Mutating a minibinder against a Bro-N domain-containing protein from Bacteroidales

Target sequence: MSMETTDKGTLKIRMDNECRKFVVFNPINRTVWMRKCELIELFDVYTQTIDDCIQGIIKANVFDIETVCKCDLTQRGNRIEHIPYEFSLEFIIAMAFRINSENAKLLREWFLREVLRPKGVFVQVLIGKQNYQWN

Starting binder sequence: MEELIRELERALERGDIRRAAELIERIRRETGGDPERIERTAREVDRMVEEVVRRTGTDRARILDIFTKALFKAAKARQ

The two are predicted to dock like this:
């Protein structure tokens, strides 16, 4: 049986034989879903940088978190907290604009090119998910 | 093209997501689908955002929020 498909898709940065980095983007069901450990590798930063970035995006209330993350629910004091463990494409791109790394810059530039492209695959992926309100 | 990017910068500074999304679409059309112009333009927009963020200091989170929202709004409007 082929093991080539996952329900989560792929977003990675690879290096060619000339040490040039490039983005690999293979969406499944019009998105990708990435765990924190995969984001650490993608952005090539320390775990704390990823944690701080995630917390900053959530605090800024950029998204309705249930639309862009898969979360565990936990009680912390008098509150129910959403603890995200998987992050969608929209969340990942927001991270790229907040993280200071070579990989993040490459991702930002890649995303901007995809937005500007007439038939960008990335744009078609975004159109497929409408659970999310921008104000 | 320089004028469109300056207009986008102003829209980001004043928090005008709708206008920023419209300008991103106009910038896209101005590239005419040319791969070299698209690549150059993407770098110029990223540089503009980096400079605005650096210049605004304590407002950086707000500027990035506005820019991200405008980008996704522009992409989604192409339906």
């Amino acid at each position: 049986m082929s093991m080539e498909t996952t329900d989560k898709g792929t977003l990675k940065i690879r290096m060619d034989n000339e040490c040039r980095k490039f983005v690999v983007f293979n969406p499944i069901n019009r998105t990708v879903w990435m765990r924190k450990c995969e984001l650490i590798e993608l952005f090539d930063v320390y775990t704390q940088t990823i944690d701080d970035c995630i917390q900053g995006i959530i605090k800024a209330n950029v998204f309705d978190i249930e639309t862009v993350c898969k979360c565990d629910l936990t009680q912390r004091g008098n509150r129910i907290e959403h603890i995200p463990y998987e992050f969608s494409l929209e969340f990942i791109i927001a991270m790229a604009f907040r993280i200071n790394s070579e990989n993040a810059k490459l991702l930002r530039e890649w995303f901007l090119r995809e937005v500007l492209r007439p038939k960008g695959v990335f744009v078609q992926v975004l159109i497929g998910k409408q659970n999310y309100q921008w104000n | 093209m320089e004028e469109l990017i300056r207009e986008l910068e102003r829209a980001l500074e004043r928090g005008d997501i709708r206008r920023a999304a419209e300008l991103i679409e106009r910038i896209r059309r101005e590239t005419g689908g040319d791969p070299e112009r698209i690549e150059r333009t993407a770098r110029e927009v990223d540089r503009m955002v980096e400079e605005v963020v650096r210049r605004t200091g304590t407002d950086r989170a707000r500027i990035l929020d506005i820019f991200t929202k405008a980008l996704f709004k522009a992409a989604k409007a192409r339906q």

All structures and binding effects here are computational predictions, with no experimental measurements behind them.

Problem. Is the L71F variant predicted to bind more strongly than the starting binder?

Solution. No, it appears comparable. In the binder's fourth helix, L71 rests on target F97, F111, L112 and V115. Phenylalanine trades F97 for I93 and F122, apparently an even exchange within this hydrophobic patch. The starting binder remains the current lead.

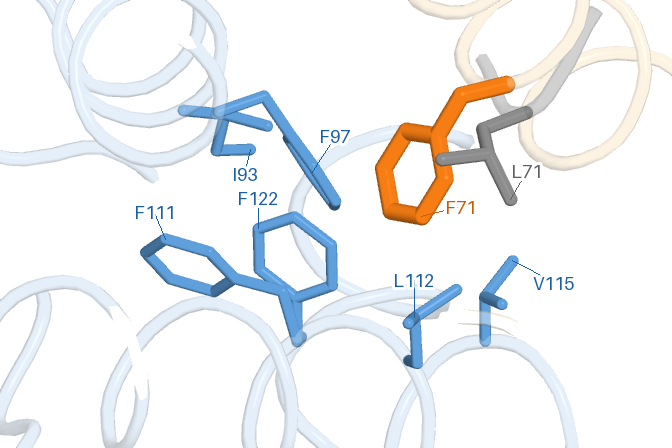
L71F, with the old side chain gray, the new one orange, and target residues including I93, F97 and F122 blue. The close-ups each come from a single predicted structure, whose polar contacts are dashed; the text goes by what most predictions agree on, which may be fewer bonds.

Problem. Characterise the predicted effect of R28Y/E39Y on binding.

Solution. Neutral, so the current lead stands. In the second helix, tyrosine keeps R28's contact with target L116 and adds R117 and P118. In the third, Y39 lies against target R113 as glutamate did. The wider contact brings no net benefit.

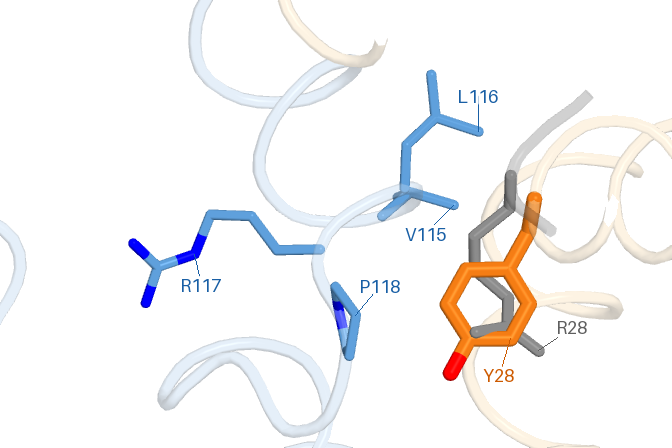
R28Y beside target L116, R117 and P118.

Problem. Is D46Q/K69D predicted to be deleterious to binding?

Solution. Yes, and it is dropped. D46, in the third helix, forms salt bridges with target K105 and R108, whereas neutral glutamine only grazes E109 and L112. D69 sits closer against target V62 than lysine did. Lost charge pairing is a plausible cause, though neither mutation is tested alone.

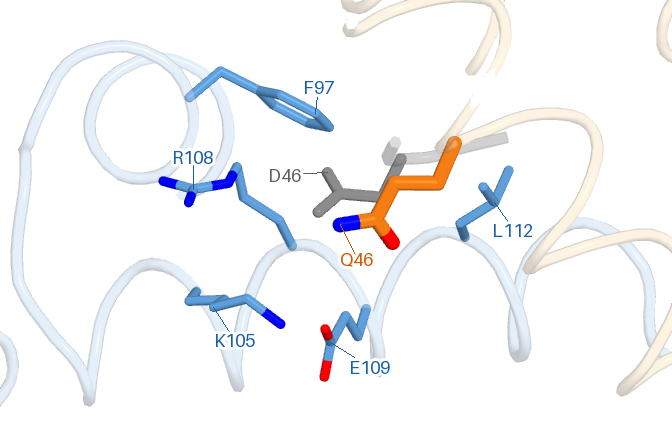
D46Q near target K105, R108 and E109.

Problem. Would the binder be expected to bind better or worse after R28L/F72Y?

Solution. Much worse. L28 retains the contact with target L116. In the fourth helix, Y72 gives up phenylalanine's contacts with target I93 and F111, meets L126 and hydrogen-bonds to the E90 backbone. The hydroxyl may suit this largely hydrophobic site poorly, but losing R28 could also be responsible.

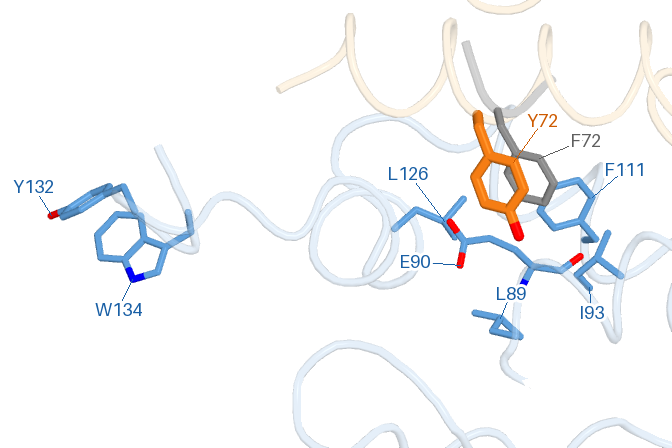
F72Y among target E90, I93, F111 and L126.

Problem. Is A61S/F72L a worse binder than the current lead in the prediction?

Solution. No, it binds about the same and is not kept. Residue 61 only brushes target R98 either way. L72 leaves target I93 and F111 for F63 while keeping E90, which gains a salt bridge to binder K76. An aromatic ring seems unnecessary at 72.

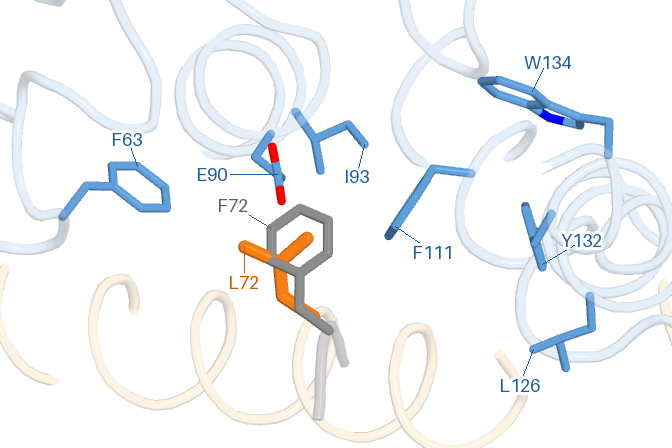
F72L among target F63, E90, I93 and F111.

Problem. Only variants predicted to improve binding fit the budget. Does I17V/L64M qualify?

Solution. It qualifies; predicted binding goes up, and it becomes the current lead. Residue 17, in the second helix, has no lasting target contact before or after. In the fourth, M64 keeps leucine's contact with target F97 but leaves R98, while binder E39 gains a salt bridge to target R113. Flexible methionine may fit F97 better, but the contacts neither explain the gain clearly nor separate the mutations.

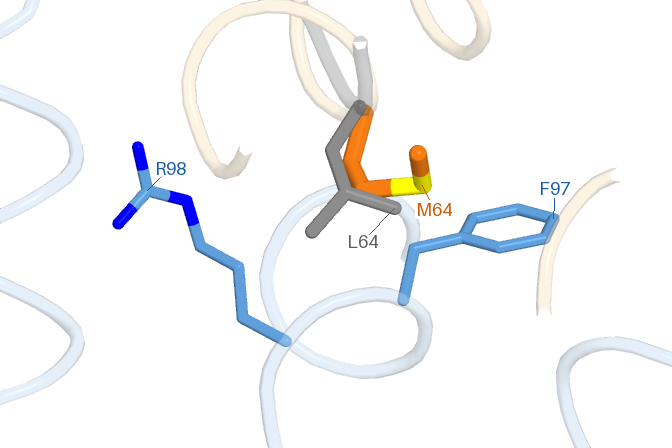
L64M beside target F97 and R98.

Problem. Is the I24S variant predicted to bind more strongly?

Solution. No, it appears to bind far more weakly. I24, in the second helix, only skims target V115 and L116, and serine loses even that. So little contact hardly explains the loss; the isoleucine may instead support the binder's own hydrophobic core.

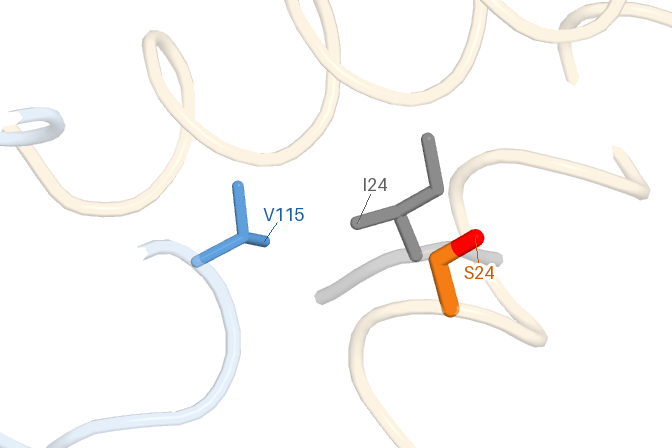
I24S near target V115.

Problem. Characterise the predicted effect of R28W.

Solution. Strongly unfavourable. Tryptophan extends arginine's contact with target L116 to R117 and P118, adding backbone hydrogen bonds to L116 and R117. However, binder R78 loses its hydrogen bond to the target P118 backbone. The bulky ring may disturb that neighbouring interaction despite making more contacts itself.

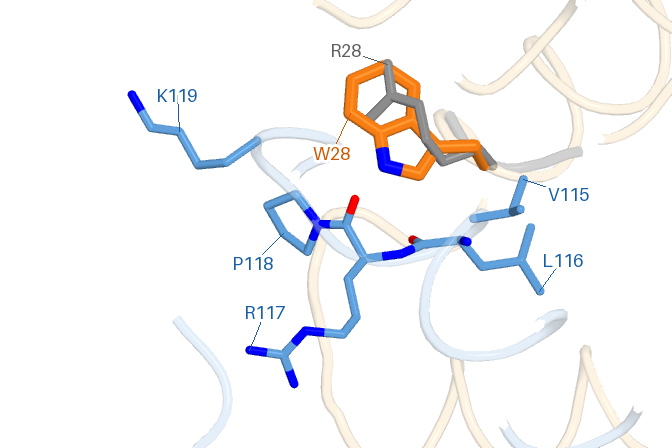
R28W beside target L116, R117 and P118.

Problem. Is F72I predicted to be deleterious?

Solution. No, it is advantageous, and joins I17V/L64M in the current lead. Phenylalanine touches target L89, E90, I93, F111 and F122; isoleucine touches F63 and E90, and binder K76 gains a salt bridge to E90. A compact, branched side chain may seat the helix better. Leucine made similar contacts without a gain, though in another background, so contacts alone do not settle why.

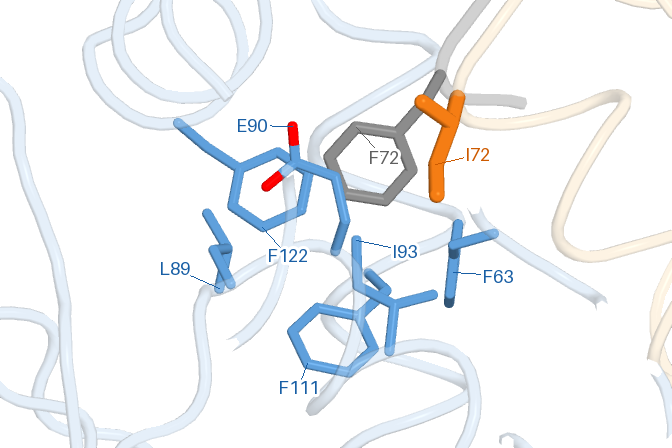
F72I among target F63, E90, I93 and F111.

Problem. Would binding be expected to get better or worse after R28Y/L71V?

Solution. Far worse. Y28 adds target P118 to the L116 contact, and binder R78 again loses its bond to P118. V71 keeps target V115 and gains F111 but loses F97 and L112. Since R28Y was tolerated in an earlier pair, valine's shorter reach is the likelier cause, although this is not isolated.

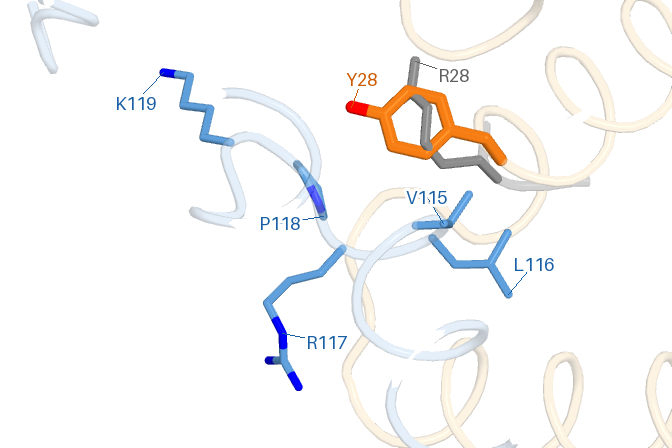
R28Y beside target V115, L116 and P118.

Problem. Is D65E/R78E predicted to be a worse binder than the current lead?

Solution. Yes, much worse. E65 stays against target V62 but loses aspartate's salt bridge to R98. At the end of the fourth helix, R78 hydrogen-bonds to the backbone of target V115, R117 and P118, while E78 makes no lasting contact. Glutamate cannot donate hydrogen bonds to backbone carbonyls, which probably contributes to the pair's loss.

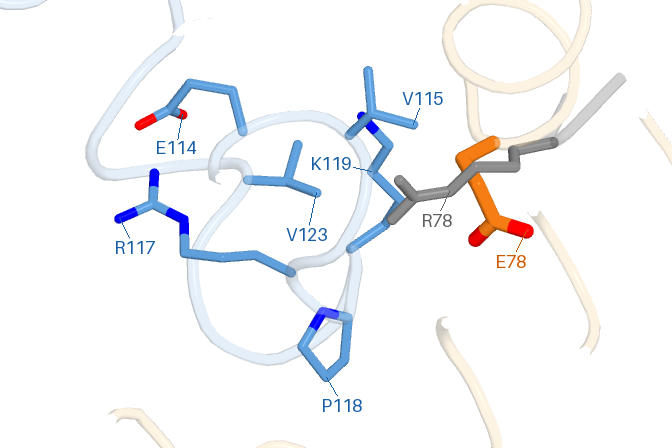
R78E near target V115, R117 and P118.

Problem. With room only for predicted improvements, does R28N/V45A qualify?

Solution. It does not; predicted binding falls sharply. N28 still meets target L116, but alanine in the third helix loses V45's contact with target L112. Uncovering that leucine may be costly, though the loss of arginine could matter too.

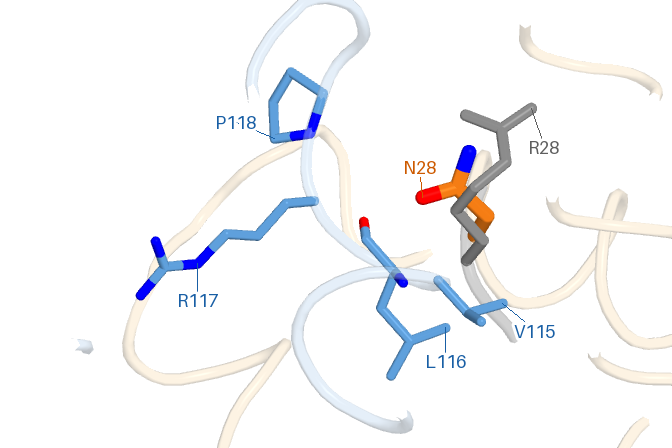
R28N beside target V115, L116 and R117.

Problem. Is the E39A variant predicted to bind more strongly?

Solution. No, it appears comparable, so E39 stays. Alanine gives up the salt bridge to target R113 and only grazes E109 and R113. The bridge seems dispensable, perhaps because water competes for both charges.

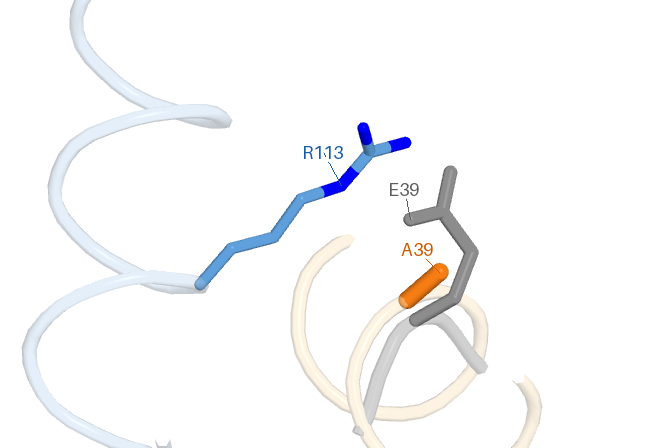
E39A beside target R113.

Problem. Characterise the predicted effect of T68F.

Solution. Unfavourable. In the middle of the fourth helix, threonine fits against target I93 and A94. Phenylalanine adds F97, but binder I38, T41 and D65 lose contacts with target R113, L116 and V62 respectively. The ring probably needs more room than the site offers and shifts the binder.

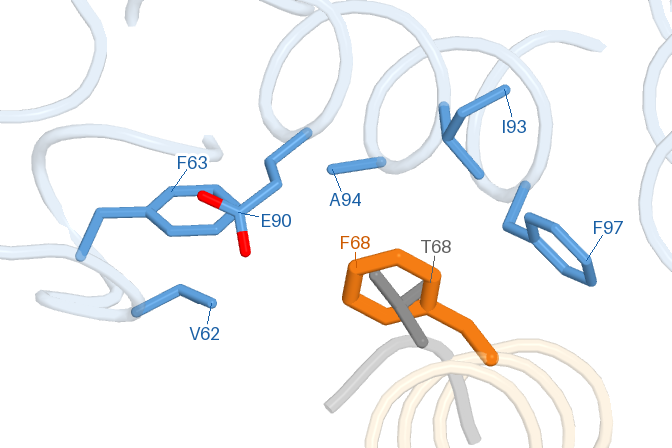
T68F among target I93, A94 and F97.

Problem. Is D65Q/F67L predicted to be deleterious?

Solution. Yes, severely. Q65 exchanges the salt bridge to target R98 for a hydrogen bond to the V62 backbone. F67 lies against target F97 and L112, whereas leucine scarcely reaches L112. Binder T68 and L71 also lose hydrophobic contacts, suggesting that the pair loosens the centre of the interface.

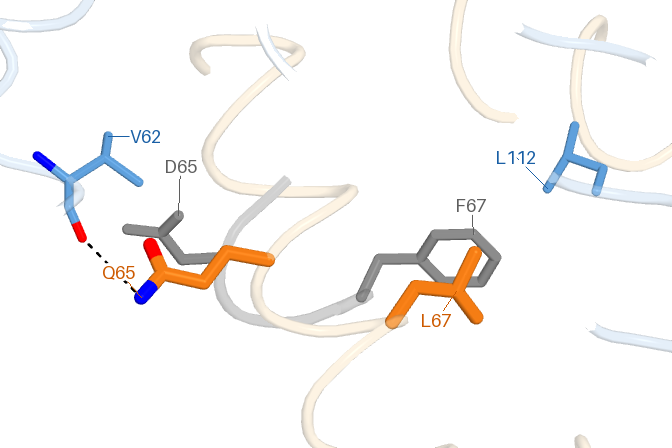
D65Q/F67L near target V62 and L112, with the old binder laid onto the new pose.

Problem. Would the binder be expected to bind better or worse after I38M?

Solution. Neither, it should be similar, and I38 stays. In the third helix, methionine keeps isoleucine's contacts with target L116 and R117 but loses R113. Either hydrophobic side chain seems adequate here.

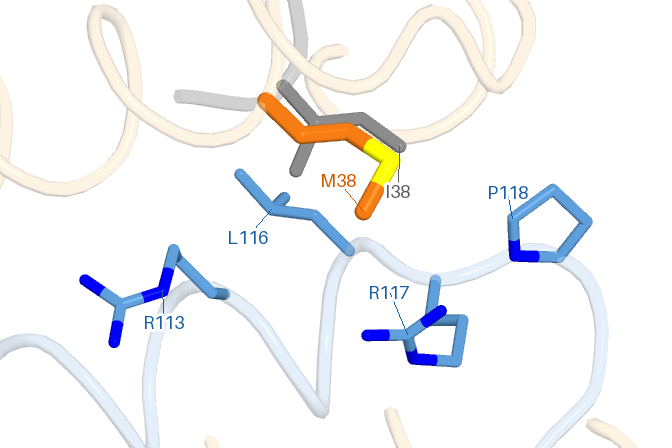
I38M beside target R113, L116 and R117.

Problem. Is T68F/K69E predicted to be a worse binder than the current lead?

Solution. Yes, it binds worse. F68 adds target F63 and F97 to threonine's contacts, while E69 largely withdraws from target V62, where lysine rested. Binder I38, T41 and D65 lose the same contacts as with T68F alone, so the charge reversal does not appear to rescue the bulky ring.

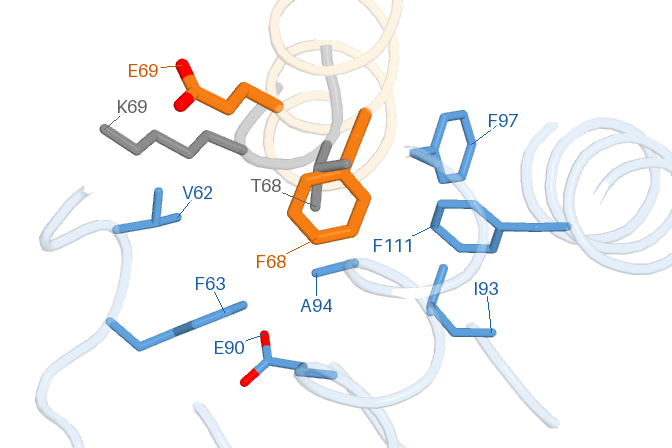
T68F/K69E near target V62, F63, I93 and F97.

Problem. The budget covers only predicted gains in binding. Does A42T qualify?

Solution. It does not; predicted binding is flat. In the third helix, alanine touches target L112 and R113, and threonine only L112. The slightly larger, polar side chain seems tolerated without adding anything.

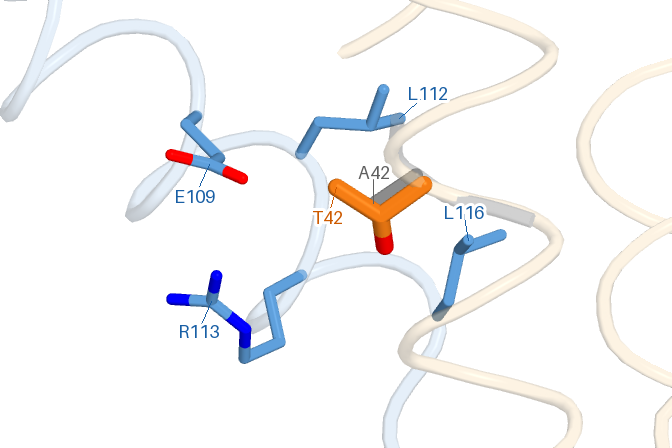
A42T beside target L112 and R113.

The best design overall carries I17V/L64M/F72I. It is predicted to bind better than the starting binder, with a confidently modelled interface.

Final binder sequence: MEELIRELERALERGDVRRAAELIERIRRETGGDPERIERTAREVDRMVEEVVRRTGTDRARIMDIFTKALIKAAKARQ

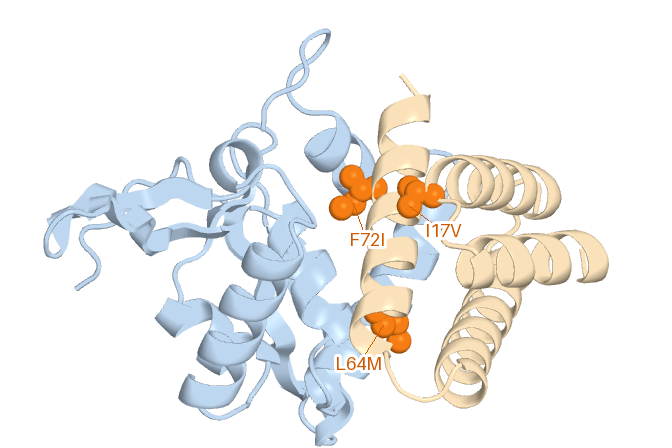
The final complex, with the target pale blue, the binder pale orange and the side chains changed from the start as orange spheres.

The predictions favour well-fitted hydrophobic side chains over the target's F97, L112, V115 and L116. On the binder, that means methionine at 64, phenylalanine at 67, leucine or phenylalanine at 71, valine at 45, and isoleucine or methionine at 38. They also favour isoleucine at 72, against target F63 and E90, and a small residue such as threonine at 68, against I93 and A94. Binder I24 is worth keeping despite its slight contact.

Around this patch, they favour binder R78 for bonding to the backbone of target V115, R117 and P118, with D46 facing target K105 and D65 facing R98. The evidence for these three, and for 45, 64, 67 and the need for size at 71, comes from paired mutations and is less certain. Binder positions 39 and 42 appear tolerant. Avoid tryptophan at 28, phenylalanine at 68 and serine at 24, and be wary of tyrosine at 72 or smaller residues at 45, 67 and 71. For this target, extra contacts alone are a poor guide to predicted binding.